The target is the HTH-type transcriptional regulator SarZ, from Bacteroidota.

Target sequence: MIAEQLKLSNQFCFPIYATSRLIIKLYKPYLDDLKLTYTQYLVMLVLWEKDTVSVNTISQKLFLESNTLTPLLKRMETNGLLKRNRSKKDERIVLVQLTKKGHELMIPASSIPKKIMEHLENENISKETLLNVKKILCKWLD

Starting minibinder: SDEFIEESKKTLQEIKDFIEELEKEDDELSKSVLKNMRIIYSFYEDDLEEYEETEDLVVANRMREGKFFFEMFRNYWRAAKNQ

Here is the predicted structure of the unmutated complex.
């Protein structure tokens, strides 16, 4: 017989994994309207907060390796959302900058966070509880 | 890559086969694992479709995580059934 602490129902990791996947799926109808994948949306969030940053900065903020991020950025450039240019000061550094189209997407995207929160709330889960869960998770990333 | 897609289709079939195996059982452990495996199957199926359209390496990484949980549940269930 398996020990109580090793029973899968007592494991912490799968609920976090499954819940993260469910939340990503909630974005899909809203992001389809903007023609963005979820990961492209995350890149846009970084650039909307501070435009013109290095690929390495985006990589660090999103916890993505640069070799994973580069093809994604190329597709976003092809779609007209951003441009990639080597830094004049250091040609090893690639800078990422939003186009006008990329900047303007912030307006229709601005309602998405509230809509996601509304999907997560229900009669058993209050907004206050969800915000506390977020605080705990953020402390683990410190 | 084409190799990753073929491997992933095989994994999707393995998940489906395991679900069918679990559906033959009536005990509480099997029911609990079945619920989780149906969730994993749904995610993996959606991810494979997205990867085939985009070849996004972030999607491939999510699929590897799904495969890890699939194998963990299968190993857990088989170990428990051998007791």
């Amino acid at each position: 017989m398996i020990a109580e602490q090793l029973k899968l129902s007592n494991q912490f990791c799968f609920p976090i994994y499954a819940t993260s996947r469910l939340i990503i799926k909630l974005y899909k109808p809203y992001l389809d309207d903007l023609k963005l994948t979820y990961t492209q949306y995350l890149v846009m969030l970084v650039l909307w907060e501070k435009d013109t940053v290095s690929v390495n900065t985006i990589s660090q903020k999103l916890f993505l390796e640069s070799n994973t991020l580069t093809p994604l950025l190329k597709r976003m450039e092809t779609n007209g959302l951003l441009k990639r240019n080597r830094s004049k000061k250091d040609e090893r550094i690639v800078l990422v900058q939003l186009t006008k189209k990329g900047h303007e997407l912030m307006i229709p995207a601005s309602s998405i966070p509230k809509k996601i929160m509304e999907h997560l709330e229900n009669e058993n889960i209050s907004k206050e509880t969800l915000l506390n869960v977020k605080k705990i998770l953020c402390k683990w990333l410190d | 890559s084409d190799e990753f897609i073929e491997e992933s289709k095989k994994t999707l079939q393995e998940i489906k086969d395991f679900i069918e195996e679990l559906e033959k059982e009536d005990d509480e452990l099997s029911k609990s694992v079945l619920k989780n495996m149906r969730i994993i199957y749904s995610f993996y199926e959606d991810d494979l479709e997205e990867y085939e359209e985009t070849e996004d390496l972030v999607v491939a990484n999510r699929m590897r995580e799904g495969k890890f949980f699939f194998e963990m549940f299968r190993n857990y269930w088989r170990a428990a059934k051998n007791q």

All structures and outcomes here are computed predictions, judged at the binding interface, and none has been measured.

Step 1 changes binder Asn36 to Tyr and Asp56 to Glu. Asn36, in helix 2, rests on target Phe14, and Asp56, in the loop before helix 3, forms a salt bridge with target Arg75. The variant's predicted affinity stays about level with the starting design, which is kept. Tyr36 adds contact with target Leu8, while Glu56 leaves Arg75 to hydrogen bond with target Thr37 and lie against Leu72. The gains and the lost salt bridge may cancel.

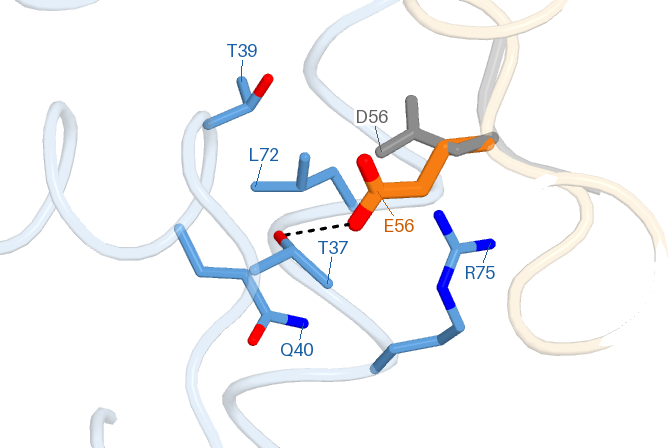
Asp56 to Glu, with the old side chain gray, the new one orange, and target Thr37, Thr39, Gln40, Leu72 and Arg75 blue. Each close-up shows one of several predicted models, with close polar atoms joined by dashes; some don't hold up in repeat predictions, and the text doesn't count them.

Step 2 changes Val58 to Asn and Arg62 to Ser, both in binder helix 3. Val58 touches target Thr39 and Leu64, and Arg62 lies against target Arg21 despite their like charges. The pair is predicted to be highly detrimental to binding and is dropped. The model finds no reliable placement for the binder. Small polar residues may leave this surface poorly covered, though neither mutation can be blamed alone.

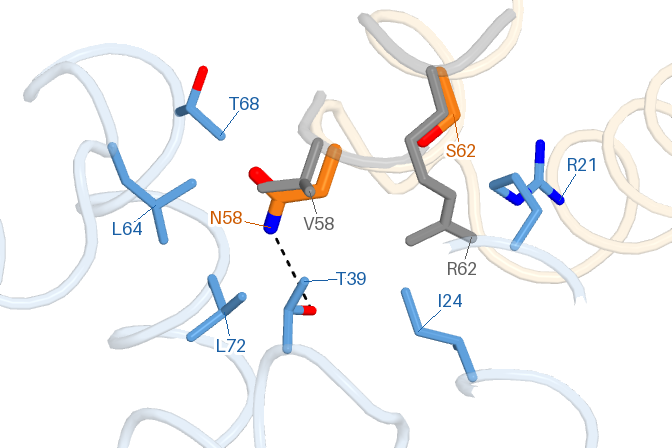
Val58 to Asn and Arg62 to Ser, with target Arg21, Ile24, Thr39 and Leu64.

Step 3 changes binder Asp47 to Tyr and Glu55 to Tyr. Asp47, in helix 2, forms a salt bridge with target Arg21, while the loop residue Glu55 only grazes target Arg75. Predicted affinity is sharply reduced, and both mutations are discarded. The binder's position becomes uncertain. Removing acids beside two target arginines is a plausible cause, as is the bulk of the rings.

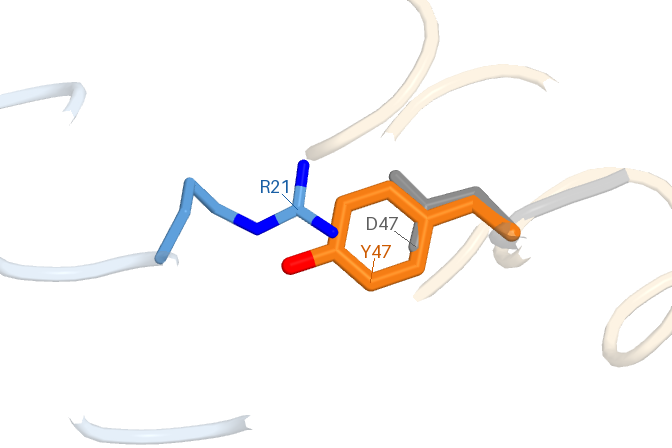
Asp47 to Tyr beside target Arg21, with the variant laid onto the earlier design's pose.

Step 4 changes only Arg62 to Trp, replacing the binder's positive charge next to target Arg21. The modelled complex is much tighter, and this becomes the best design so far. Trp62 lies against target Arg21, Ile24, Tyr38 and Thr39. Elsewhere, binder Asp56 gains a hydrogen bond to Thr39 and binder Glu65 settles against target Tyr17. The indole probably both removes the repulsion and fills a broad patch, which the small Ser of step 2 could not cover.

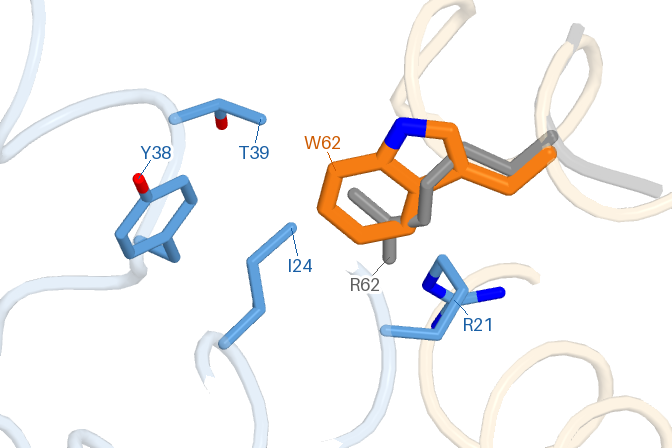
Arg62 to Trp, with target Arg21, Ile24, Tyr38 and Thr39.

Step 5 changes Phe69 to Ser in binder helix 3, where the ring contacts target Cys13, Phe14 and Tyr17. The complex shows severely impaired binding in the prediction, so Phe69 stays. Ser69 makes no lasting contact, and Tyr17 also loses its packing with binder Glu65 and its hydrogen bond to the Gly66 backbone. This aromatic patch appears to need a large nonpolar partner.

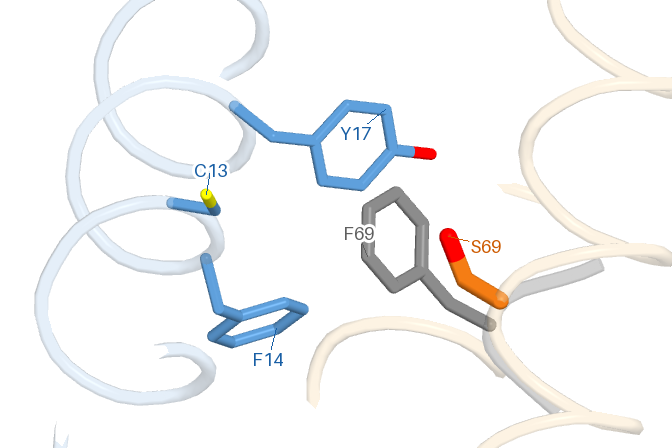
Phe69 to Ser, with target Cys13, Phe14 and Tyr17.

Step 6 changes binder Asp56 to Glu and Phe69 to Trp. Asp56 now hydrogen bonds to target Thr39, and Phe69 covers the same aromatic patch. Predicted affinity rises above the best design so far, and both mutations are carried forward. Glu56 again reaches target Thr37 and Leu72, and Trp69 keeps Cys13, Phe14 and Tyr17, although binder Trp62 loses Thr39 and Gly66 loses its bond to Tyr17. A larger ring may cover the patch better, but the longer acid could equally contribute.

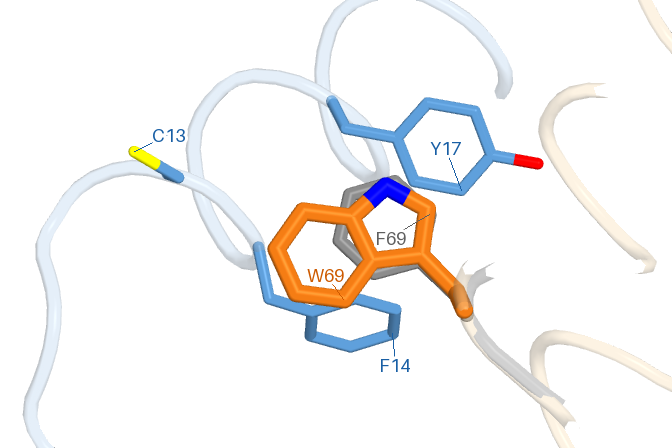
Phe69 to Trp, with target Cys13, Phe14 and Tyr17.

Step 7 changes Ile40 to Val and Glu50 to Asp in binder helix 2. Ile40 touches target Phe14, and Glu50 brushes target Thr37. The pair is predicted to be roughly neutral for binding and is not kept. Val40 still meets Phe14, now joined by binder Ile39, and Asp50 forms a salt bridge with target Lys28. Binder Ser42 loses its hydrogen bond to target Lys25, which may offset the gains.

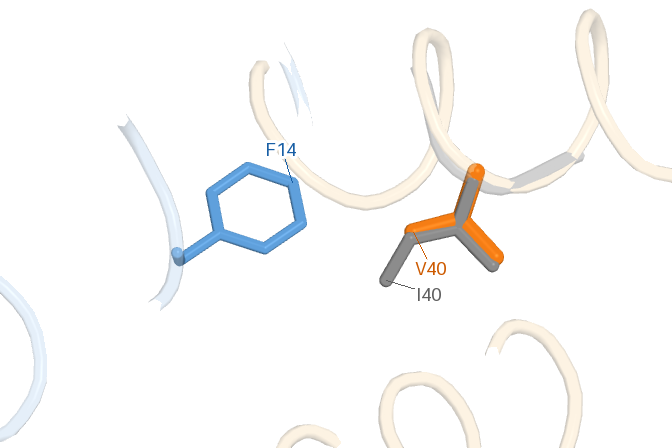
Ile40 to Val, with target Phe14.

Step 8 changes Phe43 to Glu and Asp46 to Lys, also in binder helix 2. Phe43 spans target Tyr17, Ala18, Arg21, Leu22 and Lys25, and Asp46 forms a salt bridge with Lys25. Computed affinity is greatly reduced, and the variant is dropped. No dependable binding position emerges. Either a charge on a largely nonpolar surface or a lysine facing Lys25 could account for this.

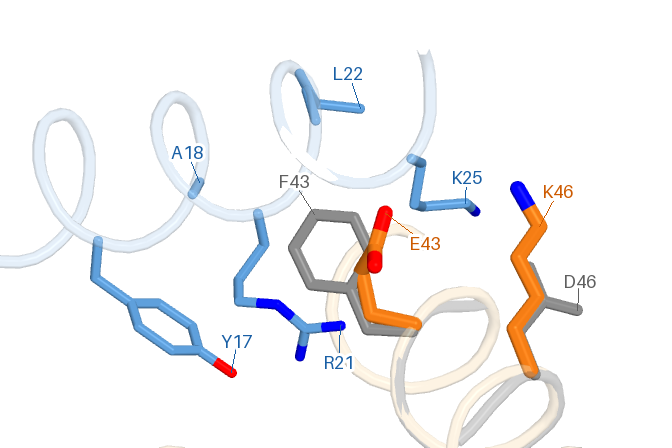
Phe43 to Glu and Asp46 to Lys, laid onto the earlier design's pose, with target Tyr17, Ala18, Arg21, Leu22 and Lys25.

Step 9 changes Glu65 to Gln in binder helix 3, where the side chain now only skims target Tyr17. The predicted complex is about as tight as before, so Glu65 remains. Gln65 lies against Tyr17, and the negative charge seems to matter little in this design.

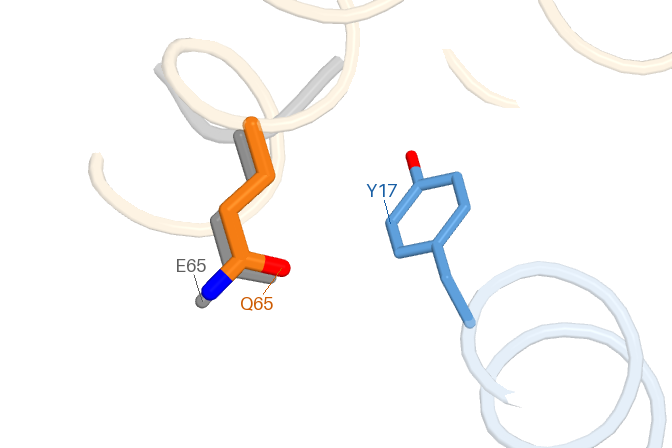
Glu65 to Gln, with target Tyr17.

Step 10 changes Phe73 to Arg in binder helix 3, where the ring touches target Leu8 and Phe14. The complex shows essentially unchanged binding in the model, and the mutation is left out. Arg73 keeps Leu8 but not Phe14, and binder Ser42 loses its bond to target Lys25. Arginine's long carbon chain may partly replace the ring, while binder Ile39 picks up contact with Phe14.

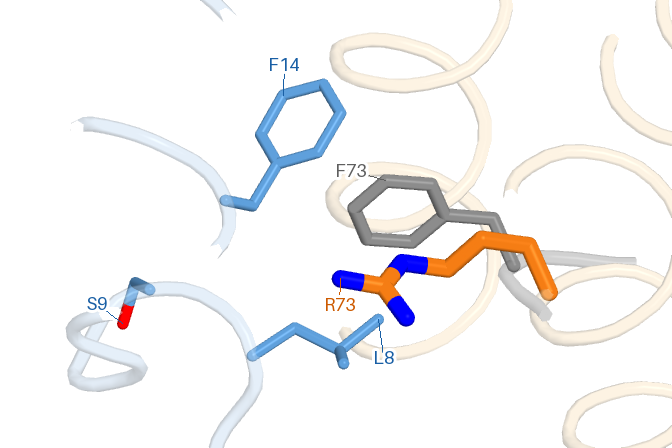
Phe73 to Arg, with target Leu8, Ser9 and Phe14.

Step 11 changes binder Asp46 to Ser, removing the acid paired with target Lys25. Predicted affinity stays about level with the best design so far, which is retained. Ser46 hydrogen bonds to Lys25, while binder Ser42 stops doing so. A neutral polar partner seems sufficient here.

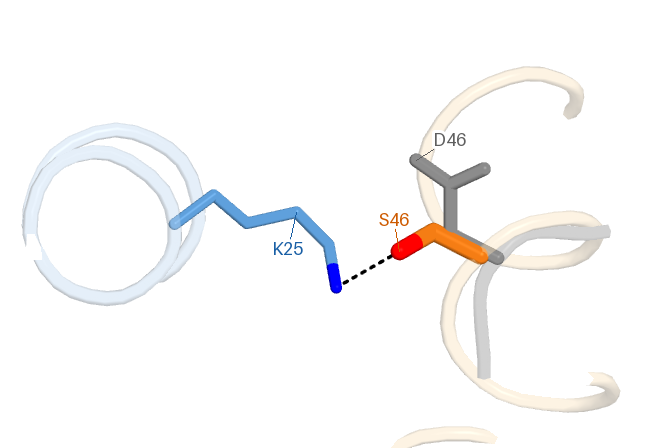
Asp46 to Ser, with target Lys25.

Step 12 changes Met72 to Ser in binder helix 3, where the methionine touches target Leu8. The mutation is predicted to be about neutral for binding and is not adopted. Ser72 has no persistent contact with the target. Binder Phe73 and Tyr76 may already cover Leu8 well enough.

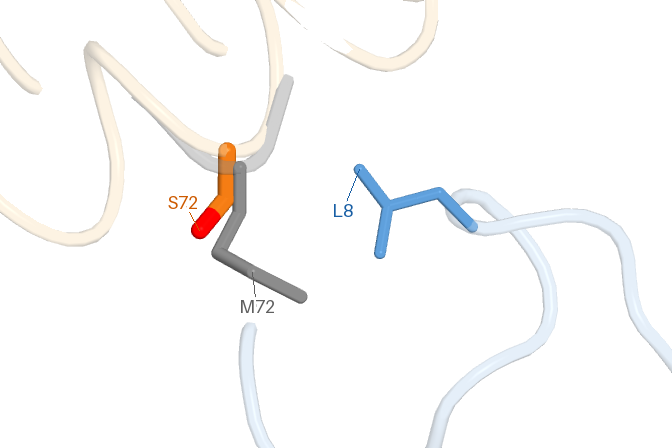
Met72 to Ser, with target Leu8.

Step 13 changes binder Phe73 to Tyr, adding a hydroxyl to the ring that meets target Leu8 and Phe14. Modelled affinity is practically unchanged, so Phe73 stays. Tyr73 makes the same contacts, and the hydroxyl appears to add nothing.

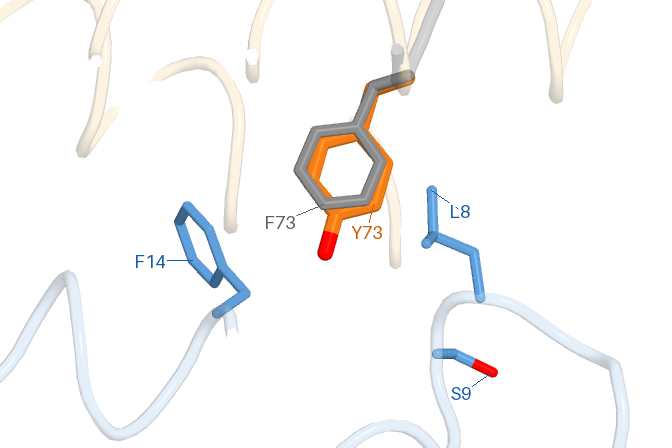
Phe73 to Tyr, with target Leu8, Ser9 and Phe14.

Step 14 combines Met72 to Ile with Phe73 to Tyr. Both original binder residues touch target Leu8, and Phe73 also reaches Phe14. The predicted complex is little different in strength, and neither mutation is kept. The replacements preserve those contacts, while target Lys25 trades its hydrogen bond with binder Ser42 for a salt bridge with Asp47. Positions 72 and 73 again look tolerant.

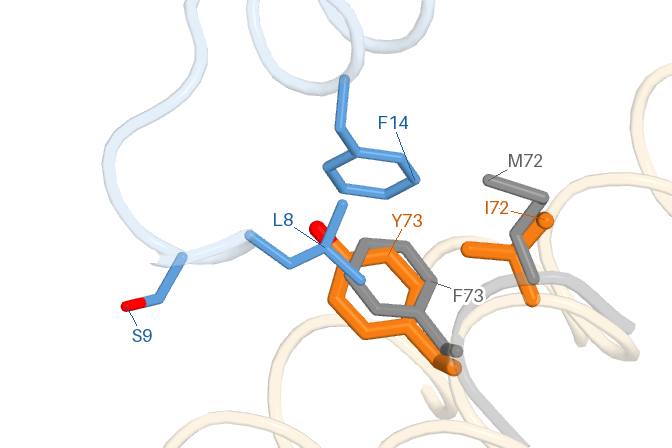
Met72 to Ile and Phe73 to Tyr, with target Leu8, Ser9 and Phe14.

Step 15 changes binder Glu50 to Lys and Glu56 to Leu. Glu50 has only a glancing contact with target Thr37, whereas Glu56 hydrogen bonds to Thr37 and lies against it and Leu72. The complex shows heavily impaired predicted binding, and the pair is discarded. Lys50 finds no stable partner, and Leu56 merely grazes target Arg75. Binder Ser42, Thr54 and Leu57 also lose their contacts with target Lys25, Arg75 and Thr68, respectively. Losing the Glu56 hydrogen bond may loosen the loop, and the added positive charge probably suits this basic surface poorly.

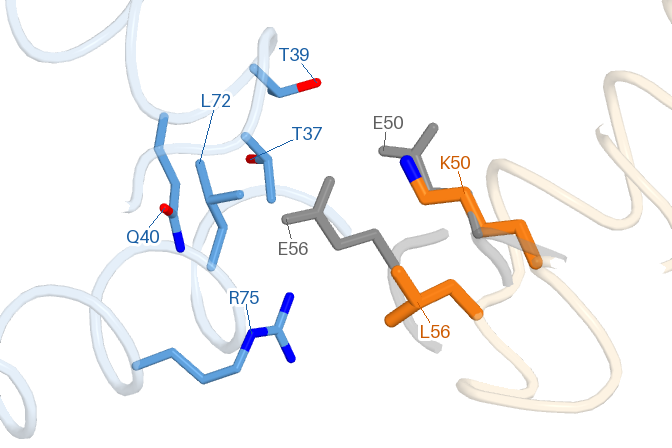
Glu56 to Leu and Glu50 to Lys, with target Thr37, Thr39, Gln40, Leu72 and Arg75.

Step 16 changes binder Asn36 to Asp and Glu50 to Asp. Asn36 rests on target Phe14, and Glu50 sits at the fringe of target Thr37. Predicted affinity sinks far below the best design so far, and the variant is dropped. The binder shifts, with Asp36 touching target Leu8 and hydrogen bonding to its backbone, and Asp50 only brushing Lys25 and Lys28. Binder Trp62 gains contacts with target Tyr17 and Lys25, but Ser42 and Phe43 lose Lys25, and Thr54 loses Arg75. Since Asp50 was tolerated in step 7, Asp36 is the likelier cause.

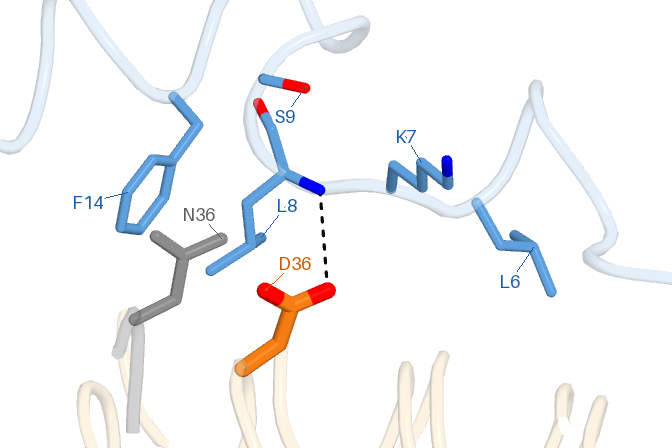
Asn36 to Asp, with target Leu6, Lys7, Leu8, Ser9 and Phe14.

Step 17 pairs Asn36 to Asp with Thr54 to Ala. Binder Asn36 touches target Phe14, and Thr54, at the end of helix 2, makes a backbone hydrogen bond with target Arg75. The pair is predicted to be strongly detrimental to binding and is not kept. The binder shifts again, Asp36 moves to target Leu8, and Ala54 makes no sustained contact. Binder Asp47 and Glu50 gain salt bridges with target Lys25, but Ile40 comes off Phe14 and Phe43 off Leu22. The repeat suggests that a charge at position 36 disturbs the nonpolar packing, although Asp36 is never tested alone.

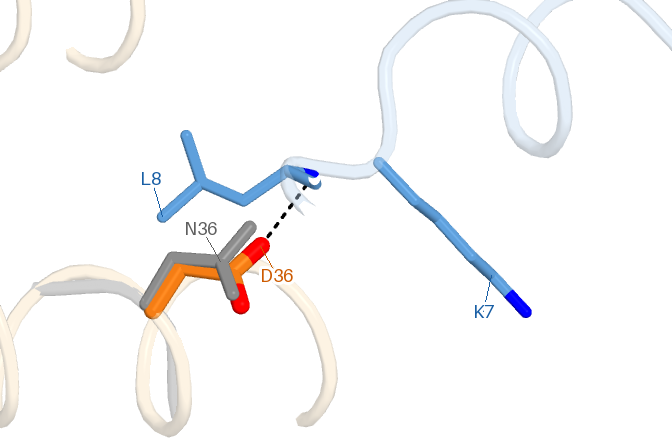
Asn36 to Asp near target Lys7 and Leu8, with the old binder laid onto the new pose.

Step 18 changes binder Phe43 to Leu and Gly66 to Leu. Phe43 stretches across the target helix from Tyr17 to Lys25, while Gly66, in helix 3, hardly reaches Tyr17. Predicted affinity is improved, making this the best design so far. Leu43 covers just Arg21 and Leu22, and Leu66 takes up the contact with Tyr17. Binder Glu65 gains a hydrogen bond to Tyr17, and Asp46 lies closer against Lys25. The two leucines may fill the space better than a ring and a glycine, but their contributions cannot be separated.

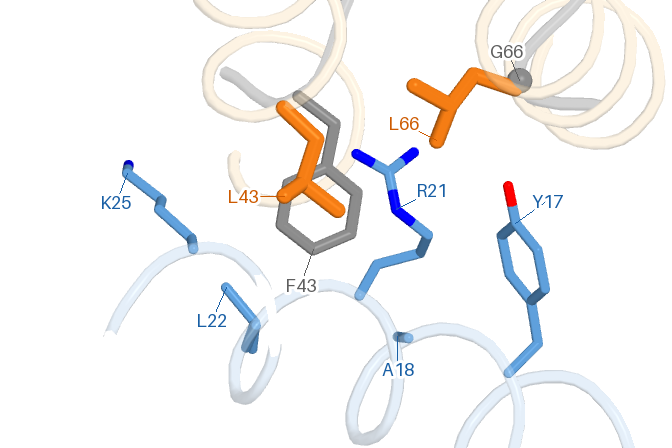
Phe43 to Leu and Gly66 to Leu, with target Tyr17, Ala18, Arg21, Leu22 and Lys25.

Step 19 changes Leu57 to Ala and Glu65 to Tyr in binder helix 3. Leu57 contacts target Thr68, and Glu65 both touches and hydrogen bonds to target Tyr17. The modelled complex is weaker, so both mutations are left out. Ala57 scarcely reaches Thr68, and Tyr65 keeps the packing on Tyr17 without the hydrogen bond. Binder Glu56 also loses target Leu72. These losses probably outweigh a new bond between the Trp62 backbone and Tyr17.

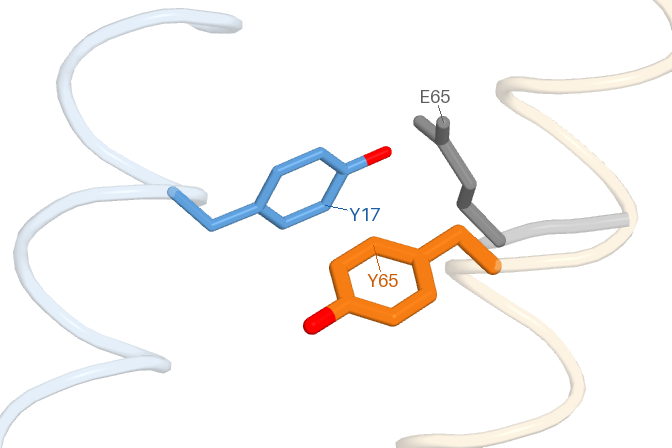
Glu65 to Tyr, with target Tyr17.

The best design overall comes from step 18 and carries Phe43 to Leu, Asp56 to Glu, Arg62 to Trp, Gly66 to Leu and Phe69 to Trp. It is predicted to bind far better than the starting design, with a confidently modelled interface.

Final sequence: SDEFIEESKKTLQEIKDFIEELEKEDDELSKSVLKNMRIIYSLYEDDLEEYEETEELVVANWMRELKFWFEMFRNYWRAAKNQ

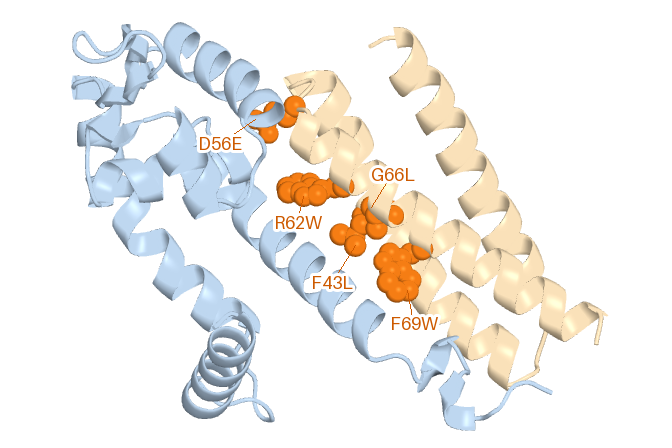
The final complex, with the target pale blue, the binder pale orange, and side chains that differ from the start as orange spheres.

The predictions favor large nonpolar side chains on binder helix 3. The clearest cases are Trp at 62, against target Arg21, Ile24 and Tyr38, and an aromatic ring at 69, against Cys13, Phe14 and Tyr17. Leucines at 43 and 66, favored as a pair, cover target Arg21, Leu22 and Tyr17, while Leu57 and Val58 extend the contact to Thr68 and Leu64.

Around this core, the predictions favor acidic or polar binder residues: Asp47 facing target Arg21, Asp or Ser at 46 facing Lys25, and Glu56 reaching Thr37. Binder positions 72 and 73, near target Leu8, tolerate varied side chains. The models disfavor Ser at 69 and a positive charge at 62. On the less certain evidence of paired mutations, they also disfavor acids at 36 or 43, lysines at 46 or 50, and smaller or polar replacements at 57 and 58.